How a Minibinder Meets a BTB Domain from Moths and Butterflies

The target is a BTB domain-containing protein from Obtectomera, a large group of moths and butterflies; the chain shown may be one domain of it. BTB domains commonly mediate contacts between proteins.

Target sequence: MECPHLAVSWESYRSSICNGLTTLQQRGEFVDMTLAADGHLVKVHRMVLCLVSPYIKTLIASVDCPHPVIFLNDISYEVLQAILQYIYTGEVIVSKENFKSFMTAGRALCIRGLDDMS

The binder is a minibinder of 77 residues.

Starting design: MSKKKEERAIKKAAKQLRKMFKKDGYELSKKGMENLVRVAMQLPDDFTLIIVPKIKEPEEPPYKIPVREIKKVLAEQ

This is the structural model for those sequences.
Amino acid sequence: MECPHLAVSWESYRSSICNGLTTLQQRGEFVDMTLAADGHLVKVHRMVLCLVSPYIKTLIASVDCPHPVIFLNDISYEVLQAILQYIYTGEVIVSKENFKSFMTAGRALCIRGLDDMS
Amino acid sequence: MSKKKEERAIKKAAKQLRKMFKKDGYELSKKGMENLVRVAMQLPDDFTLIIVPKIKEPEEPPYKIPVREIKKVLAEQ
Repeated sequence: MECPHLAVSWESYRSSICNGLTTLQQRGEFVDMTLAADGHLVKVHRMVLCLVSPYIKTLIASVDCPHPVIFLNDISYEVLQAILQYIYTGEVIVSKENFKSFMTAGRALCIRGLDDMS
Repeated sequence: MSKKKEERAIKKAAKQLRKMFKKDGYELSKKGMENLVRVAMQLPDDFTLIIVPKIKEPEEPPYKIPVREIKKVLAEQ
């Protein structure tokens, strides 16, 4: 005898969560760490960054200060924005001239999906 | 402070900080150090900047500097 069960699913779940997180970051809501590059400060979510980068997770876990700021040397604001788009949505379109800098930054931060391509 | 005077102070502080970093075995470009000063100016004194190297050597730890140390150098200009 089969056990009768009903499936309930949220078909757009993944896209809804990713878009929701992106919107929260763009509005500065629930942000709890800062990235600095090219003279700019961008507030982001520790949970998102730590999930996508074991290196960032280690950095945050190893500091005993209330407000760590991760400074990215020689990264343009455009490349930082591309990194954040990738982190928050899993994909990004990067110009040919920015591609090397984007990949270099991704490797320096040990971001999943980018550091394996080294 | 005028915009021109502030820019000169930033560049002088960056030059001094670059020498200090080199003594600790870390080097940022001239522009990178200026950006570090500009970022520090936007932050509270009790914050700490963690500098991620662009090309990471396997066992090289990140460089850490309190914002107040950068502001101290800037104030001396």

Structures and outcomes alike are computed by prediction models, not measured, and no experiment confirms them.

The starting design lays one of its strands beside a strand of the target. Binder residues Ile50 and Val52 form backbone-to-backbone hydrogen bonds with target Val69 and Phe71, while their side chains reach target Leu59, Val63, Tyr55, Leu72, Ala108 and Leu109. On one side, a binder helix brings Asn35, Leu36, Val39 and Gln42 over target Phe71, Leu41 and the Asp38-Gly39 turn. Binder Leu43, in the loop after that helix, touches target Leu41 and Val69. On the other side, binder Lys54 and Lys56 approach target Thr104 and Tyr55. The surface is thus largely hydrophobic, with polar groups at its margins. Each design below is compared with the incumbent, the best design so far.

The opening design combines Leu43Lys/Lys56Glu. In the incumbent, Leu43 lies against target Leu41 and Val69, and Lys56 against target Tyr55. Binding of the target after this double mutation is predicted to deteriorate, and the incumbent stays. The model gives no reliable placement for the variant, so its new contacts remain unknown. A plausible reason is that lysine's charge sits poorly beside two hydrophobic residues, though the pair cannot be separated.

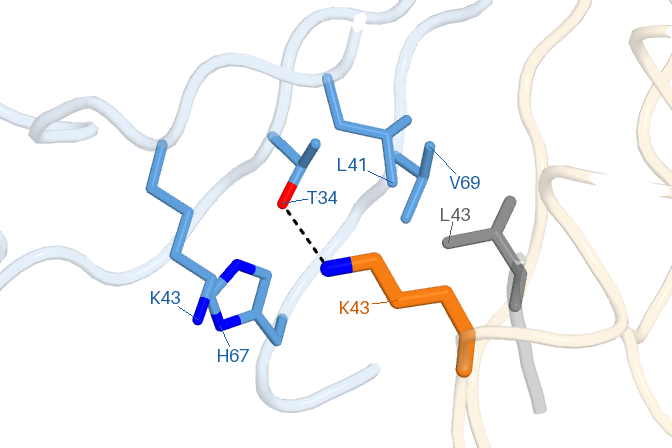
Close-up of Leu43Lys, with the old side chain gray, the new one orange and target residues, including Leu41 and Val69, blue. Dashes in these pictures mark polar contacts in a single prediction; the text goes by what most predictions agree on, which may be fewer bonds.

The next design carries Val52Ala alone. Val52, on the central strand, touches target Tyr55, Leu72, Ala108 and Leu109, and its backbone pairs with target Phe71. With the incumbent as reference, predicted affinity is maintained, and the incumbent stays. Ala52 loses all four side-chain contacts but keeps the backbone bond; nearby, Ile50 exchanges target Leu59 for Pro68. The retained backbone pairing may help offset the smaller side chain.

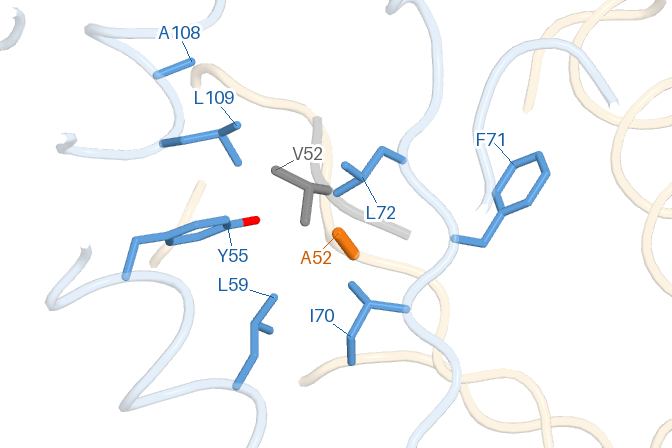
Close-up of Val52Ala beside target Tyr55, Leu72, Ala108 and Leu109.

Leu28Arg/Ile50Val/Lys56Leu follows. Leu28 touches target Asn73; Ile50 touches target Leu59 and Val63 and pairs with the Val69 and Phe71 backbones; Lys56 touches target Tyr55. The model expects binding to hold, so the incumbent stays. Arg28 hydrogen-bonds target Asn73, Val50 keeps its earlier contacts and adds Ile70, and Leu56 has no lasting contact. Valine probably substitutes well because it is also hydrophobic and only slightly smaller than isoleucine.

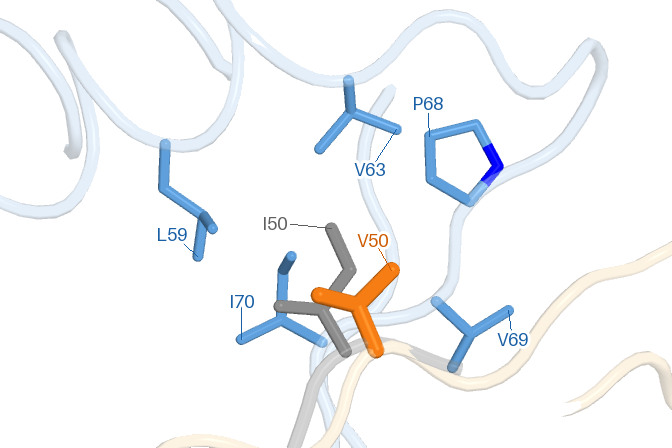
Close-up of Ile50Val with target Leu59, Val63 and Ile70 among the residues drawn.

Another design joins Val39Ile/Leu43Lys/Thr48Val. Val39 touches target Ala36, Gly39, Leu41 and Phe71; Leu43 touches target Leu41 and Val69; Thr48 touches target Cys65 and pairs with the Val69 backbone. The computed interface is likely much worse than the incumbent's, which stays. The variant's placement is too uncertain to describe new contacts. Lysine's charge near hydrophobic target residues is again a possible cause, but the three mutations are not isolated.

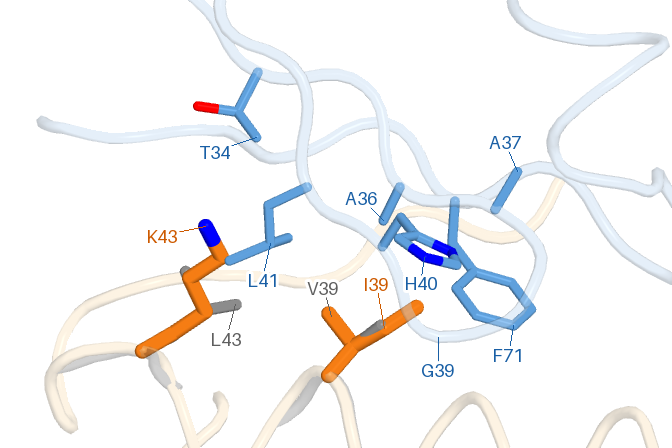
Close-up of Val39Ile/Leu43Lys, laid onto the earlier design's pose, with target Gly39, Leu41 and Phe71 among the residues drawn.

Leu36Phe is tested by itself. Leu36 projects from the binder helix onto target Phe71. For the variant, predicted binding affinity declines, and the incumbent stays. No dependable pose shows where Phe36 goes. Its ring is bulkier than leucine's side chain, so a lack of room is one possible explanation.

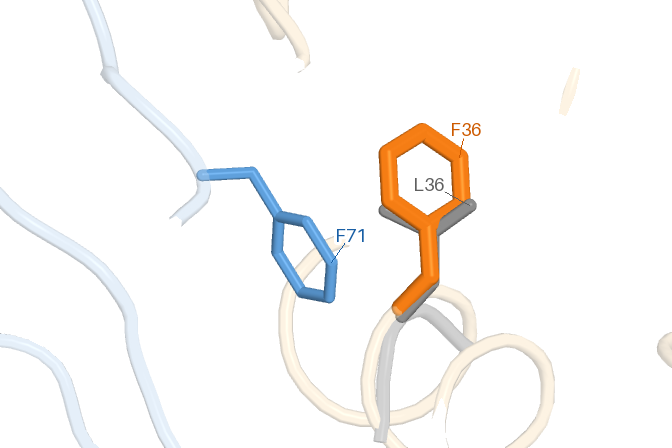
Close-up of Leu36Phe beside target Phe71.

The following design contains Gly32Gln/Gln42Glu/Lys56Val. Gly32 only grazes target Phe71 and Asn73; the Gln42 side chain hydrogen-bonds the backbone of target Gly39 and touches target Leu41; Lys56 touches target Tyr55. The predicted effect on target engagement is a large reduction, so the incumbent stays. No new contacts can be assigned with confidence. Glutamate's negative charge may suit this part of the helix less well than neutral glutamine, but any of the three mutations could contribute.

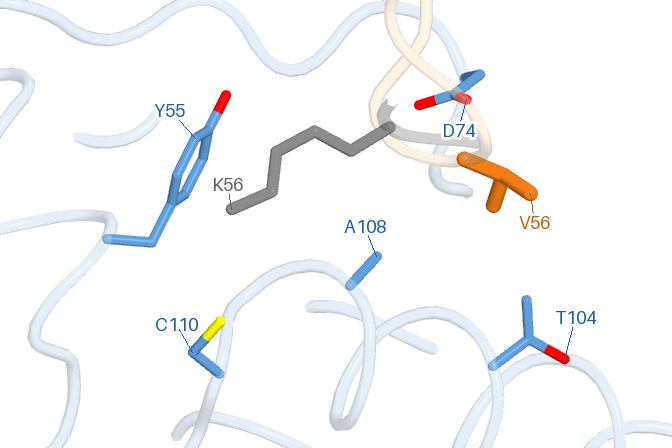
Close-up of Lys56Val with target Tyr55, Asp74 and Thr104 among the residues drawn.

Pro53Val changes one position on the binding strand. Pro53 makes only marginal contact with target Tyr55 and Ala108. Binding of the target after this mutation is predicted to improve greatly, and Pro53Val is carried forward as the new incumbent. The backbone of Val53 now hydrogen-bonds target Asn73, and neighboring Ile55 gains contact with target Ala105. Proline's ring restricts backbone hydrogen bonding, so removing it probably lets the strand engage more fully.

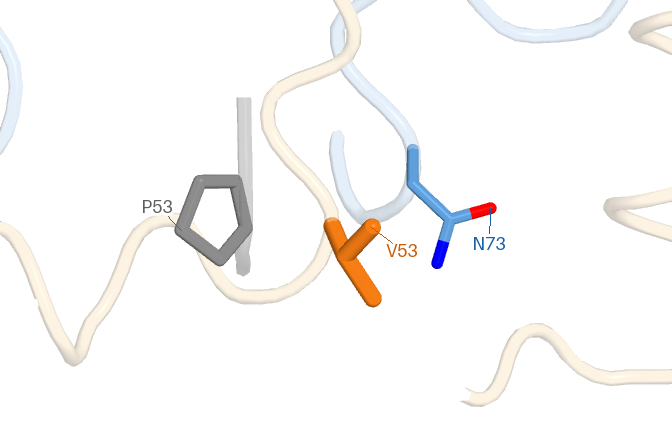
Close-up of Pro53Val with target Asn73, the old binder laid onto the new pose.

On this background comes Gln42Met. Gln42 now touches target Leu41, without the earlier hydrogen bond to Gly39. With the incumbent as reference, predicted affinity decreases, and the incumbent stays. Met42 still touches target Leu41, so the listed contacts do not explain the loss.

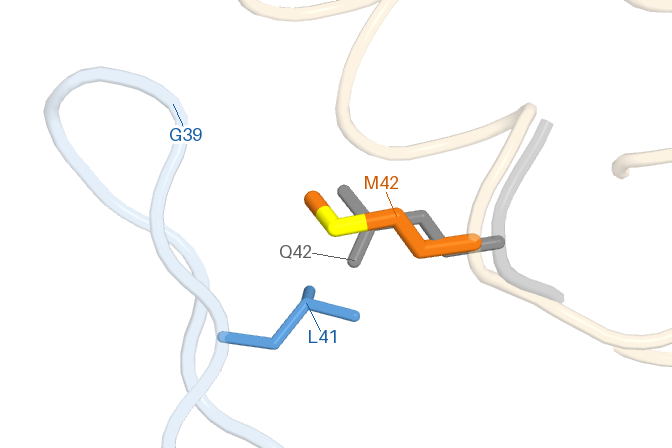
Close-up of Gln42Met beside target Gly39 and Leu41.

Leu43Ala/Ile50Leu alters two hydrophobic positions. Leu43 touches target Val69, while Ile50 touches target Leu59, Val63 and Ile70 and pairs with the Val69 and Phe71 backbones. The model expects binding to fall sharply, and the incumbent stays. Ala43 loses its target contact; Leu50 keeps its backbone bonds but loses Leu59. Elsewhere, Ile55 loses target Ala105 and Lys64 loses its hydrogen bond to the Ser62 backbone, although Gln42 regains its bond to the Gly39 backbone. Alanine is probably too small to replace Leu43, but the effects of the two mutations are not separated.

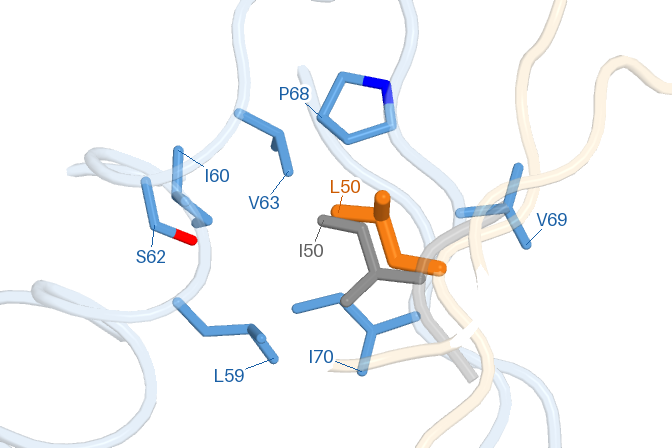
Close-up of Ile50Leu with target Leu59, Val63 and Ile70 among the residues drawn.

Leu28Phe/Gln42Glu/Ile55Lys spans three regions. Leu28 touches target Asn73, Gln42 touches target Leu41, and Ile55 sits among target Ile75, Ala105, Ala108 and Leu109. The computed interface is likely much worse than that of the incumbent, which stays. The variant has no trustworthy placement. A charged lysine is a poor chemical match for the hydrophobic surroundings of Ile55, which may contribute to the loss.

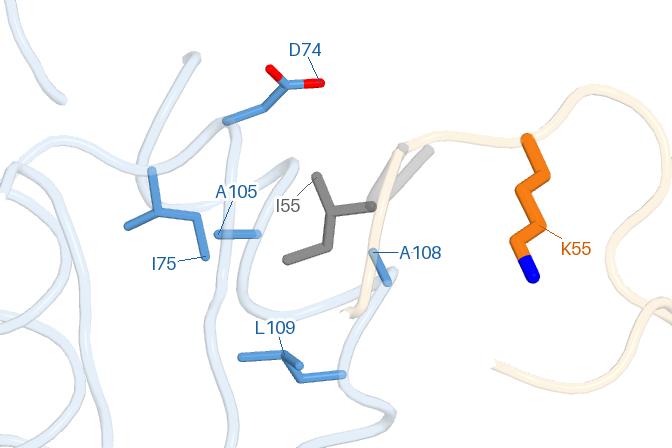
Close-up of Ile55Lys, laid onto the earlier design's pose, with target Ile75, Ala105, Ala108 and Leu109 among the residues drawn.

Phe47Tyr/Ile50Met/Ile55Lys returns to position 55 in different company. Phe47 touches target His67 and Val69; Ile50 touches target Leu59, Val63 and Ile70 besides its backbone pairing; Ile55 has the same hydrophobic neighbors as before. For this variant, predicted binding affinity declines greatly, and the incumbent stays. Tyr47 keeps both contacts, and Met50 keeps its backbone bonds and Val63 but exchanges Leu59 and Ile70 for Pro68. Lys55 loses lasting contact, and Val53 loses its bond to Asn73. Lysine's charge at this hydrophobic site is again a likely, though not isolated, contributor.

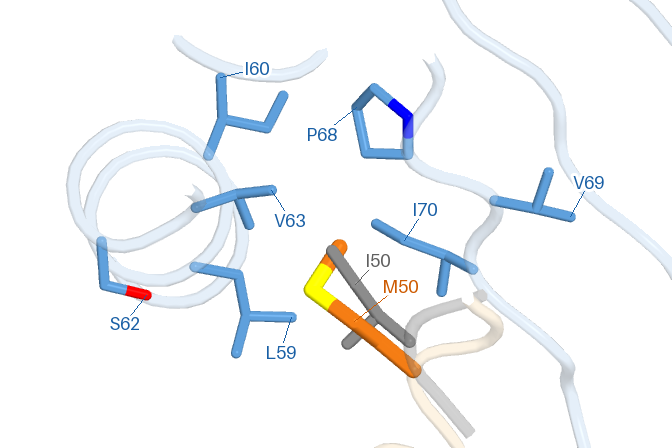
Close-up of Ile50Met with target Leu59, Val63, Pro68 and Ile70 among the residues drawn.

Lys54Asn/Lys64Tyr/Gln77Asn changes the margins. Lys54 barely reaches target Asp74; the Lys64 side chain hydrogen-bonds the Ser62 backbone and touches target Ser62 and Val63; Gln77 has no lasting target contact. The predicted effect on target engagement is an improvement, and all three mutations are carried into the new incumbent. Asn54 hydrogen-bonds target Asn73, while Tyr64 hydrogen-bonds target Ser62 and touches Val63. Asn77 remains without contact. Tyrosine's mix of aromatic and polar character plausibly suits this Ser-Val pair, but the gain belongs to the combination.

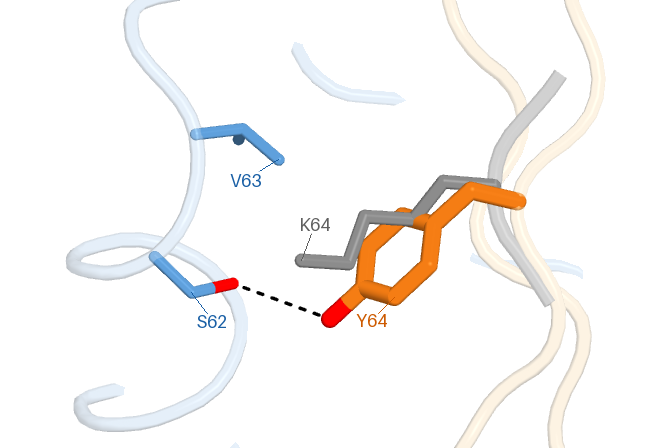
Close-up of Lys64Tyr beside target Ser62 and Val63.

Leu49Asp/Val53Ala/Ala75Lys is built on that background. Leu49 touches target Val63; Val53 touches target Tyr55 and pairs with the Phe71 and Asn73 backbones; Ala75 has no lasting contact. Binding of the target after these mutations is predicted to deteriorate, and the incumbent stays. Asp49 only skims target Val69, Ala53 keeps its backbone bonds but loses Tyr55, and Lys75 adds nothing. Ile55 also loses target Thr104 and Ala105. Aspartate's charge may be unwelcome near these valines, but its share is unknown.

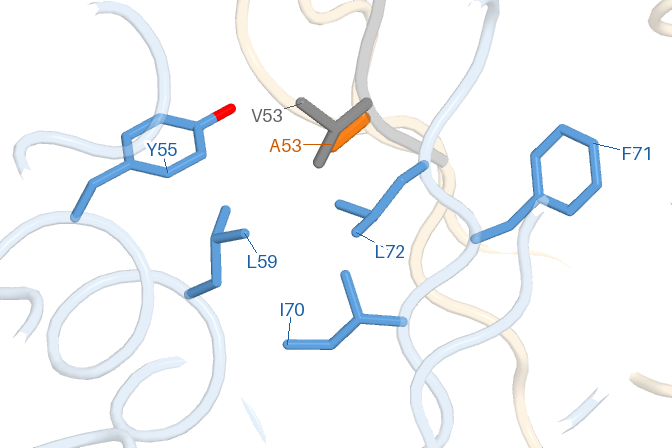
Close-up of Val53Ala with target Tyr55, Phe71 and Leu72 among the residues drawn.

Gln42Met appears again, now on the updated incumbent, where the Gln42 side chain hydrogen-bonds the Gly39 backbone and touches target Leu41. With the incumbent as reference, predicted affinity is maintained, and the incumbent stays. Met42 keeps Leu41 but loses the hydrogen bond. The contacts do not explain why the same mutation is tolerated here and not on the earlier background.

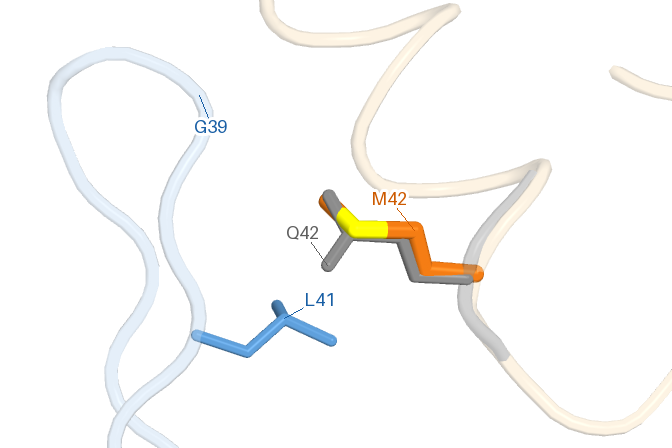
Close-up of Gln42Met on the updated background, with target Gly39 and Leu41.

Lys56Gln is a single mutation at a position where lysine now touches target Asp74. The model expects binding to fall, and the incumbent stays. Gln56 turns to target Thr104 instead. Loss of a positive charge near the negative Asp74 is a reasonable explanation, though contacts along the neighboring strand also shift.

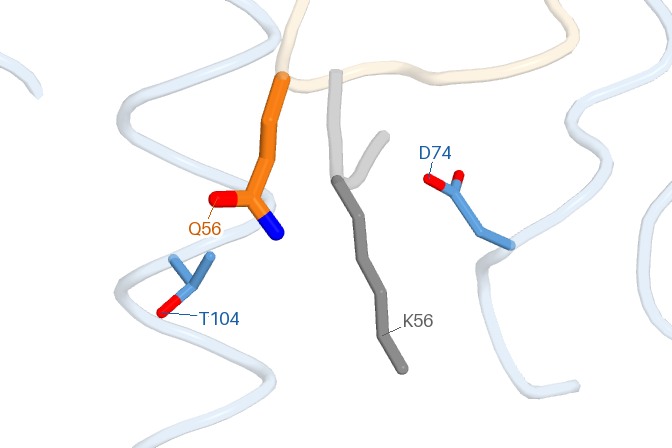
Close-up of Lys56Gln beside target Asp74 and Thr104.

Asn35Ser/Val53Lys pairs a helix mutation with a strand mutation. Asn35 touches target Asp38 and Phe71; Val53 touches target Tyr55 and pairs with the Phe71 and Asn73 backbones. The computed interface is likely much worse than the incumbent's, which stays. Ser35 loses Asp38. Lys53 keeps a backbone bond to Asn73 but loses the one to Phe71 and the contact with Tyr55. Exchanging valine for a long, charged side chain may disturb the strand, but serine's share cannot be excluded.

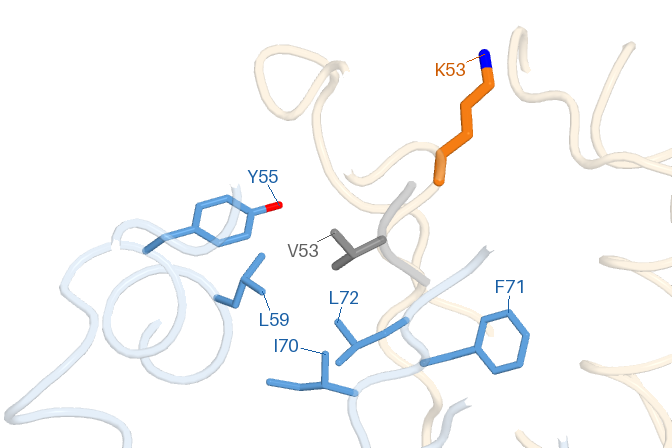
Close-up of Val53Lys with target Tyr55, Phe71 and Leu72 among the residues drawn.

Leu43Val/Leu49Tyr modifies two leucines. Leu43 touches target Leu41 and Val69, and Leu49 touches target Val63. For this variant, predicted binding affinity holds steady, and the incumbent stays. Val43 only brushes its old partners, whereas Tyr49 keeps Val63 and adds a backbone bond with Val69. Gln42 loses its bond to Gly39, and Val53 loses Tyr55. The new backbone bond may offset some of these losses.

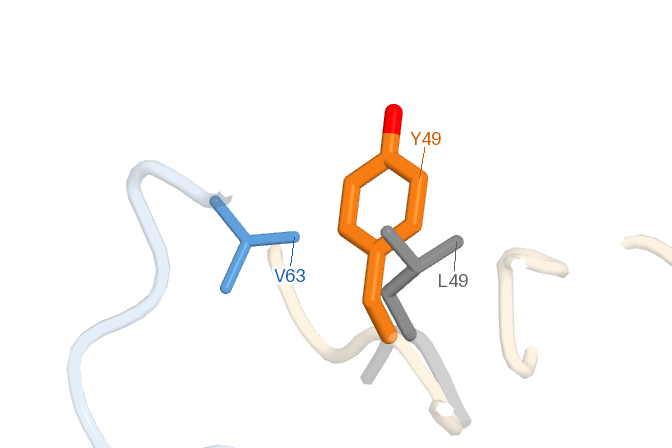
Close-up of Leu49Tyr beside target Val63.

Phe47Asp/Glu69Thr concerns two residues that have no lasting target contact in the incumbent. The predicted effect on target engagement is an improvement, and both mutations are carried into the new incumbent. Neither Asp47 nor Thr69 gains a target contact, and Leu49 even loses Val63. The contacts therefore do not explain the gain, and neither mutation can claim it alone.

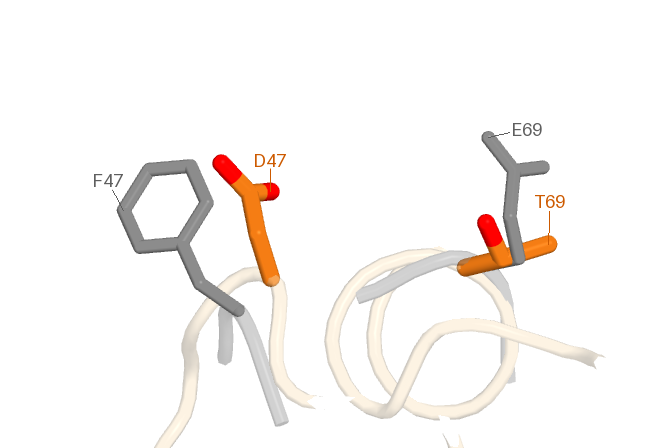
Close-up of Phe47Asp/Glu69Thr, with no target residue close enough to be drawn.

Asn35Asp/Gln42Lys changes the polar edge of the helix. Asn35 touches target Asp38, Gly39 and Phe71; the Gln42 side chain hydrogen-bonds the Gly39 backbone and touches target Leu41. Binding of the target after this pair is predicted to remain comparable, and the incumbent stays. Asp35 places a like charge near Asp38, while Lys42 preserves both of the old contacts. Binder Lys31 also forms a salt bridge with target Asp38, which may offset the repulsion.

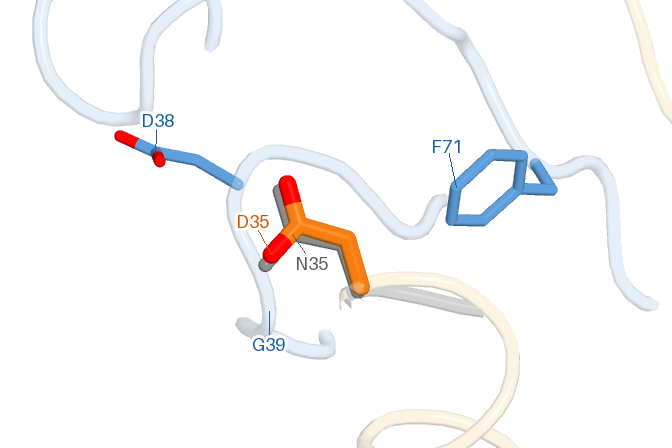
Close-up of Asn35Asp beside target Asp38, Gly39 and Phe71.

The overall best is therefore the design carrying Pro53Val, Lys54Asn/Lys64Tyr/Gln77Asn and Phe47Asp/Glu69Thr. Its binding is predicted to be far better than that of the starting design, and its modelled interface is confident.

Final design: MSKKKEERAIKKAAKQLRKMFKKDGYELSKKGMENLVRVAMQLPDDDTLIIVVNIKEPEEPPYYIPVRTIKKVLAEN

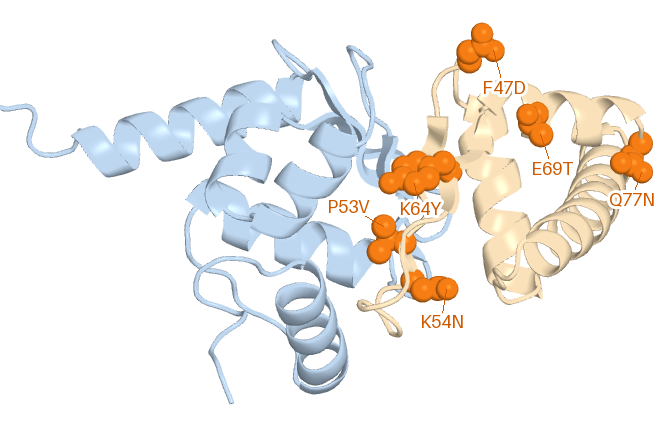
The whole final complex, with the target pale blue, the binder pale orange and the side chains that differ from the start shown as orange spheres.

For this target, the predictions favor a binder strand that pairs closely with target residues Val69 to Asn73. Position 53 is the clearest lesson: valine is strongly preferred to proline, while alanine and lysine appear only in weaker combinations. Position 52 tolerates alanine when its backbone bond remains. At position 50, valine is tolerated in a combination; leucine and methionine occur only in much weaker ones, so their own effects stay uncertain.

Hydrophobic side chains suit the core contacts. Leucine is favored over phenylalanine at position 36. At position 43, leucine or valine looks safer than lysine or alanine, although no variant isolates that site. Isoleucine at position 55 fits the pocket formed by target Leu72, Ile75, Ala105, Ala108 and Leu109, and both combinations placing lysine there are predicted to be much weaker.

Polar groups belong at the edges. Asn54 and Tyr64 are favored as part of a combination, meeting target Asn73 and Ser62. Lysine is favored over glutamine at position 56, near target Asp74. At position 42, glutamine is a sound choice, methionine depends on background, lysine is tolerated alongside Asp35, and glutamate is best avoided because both combinations containing it fare much worse. The predicted benefit of Phe47Asp/Glu69Thr is a reminder that contacts alone do not account for every gain.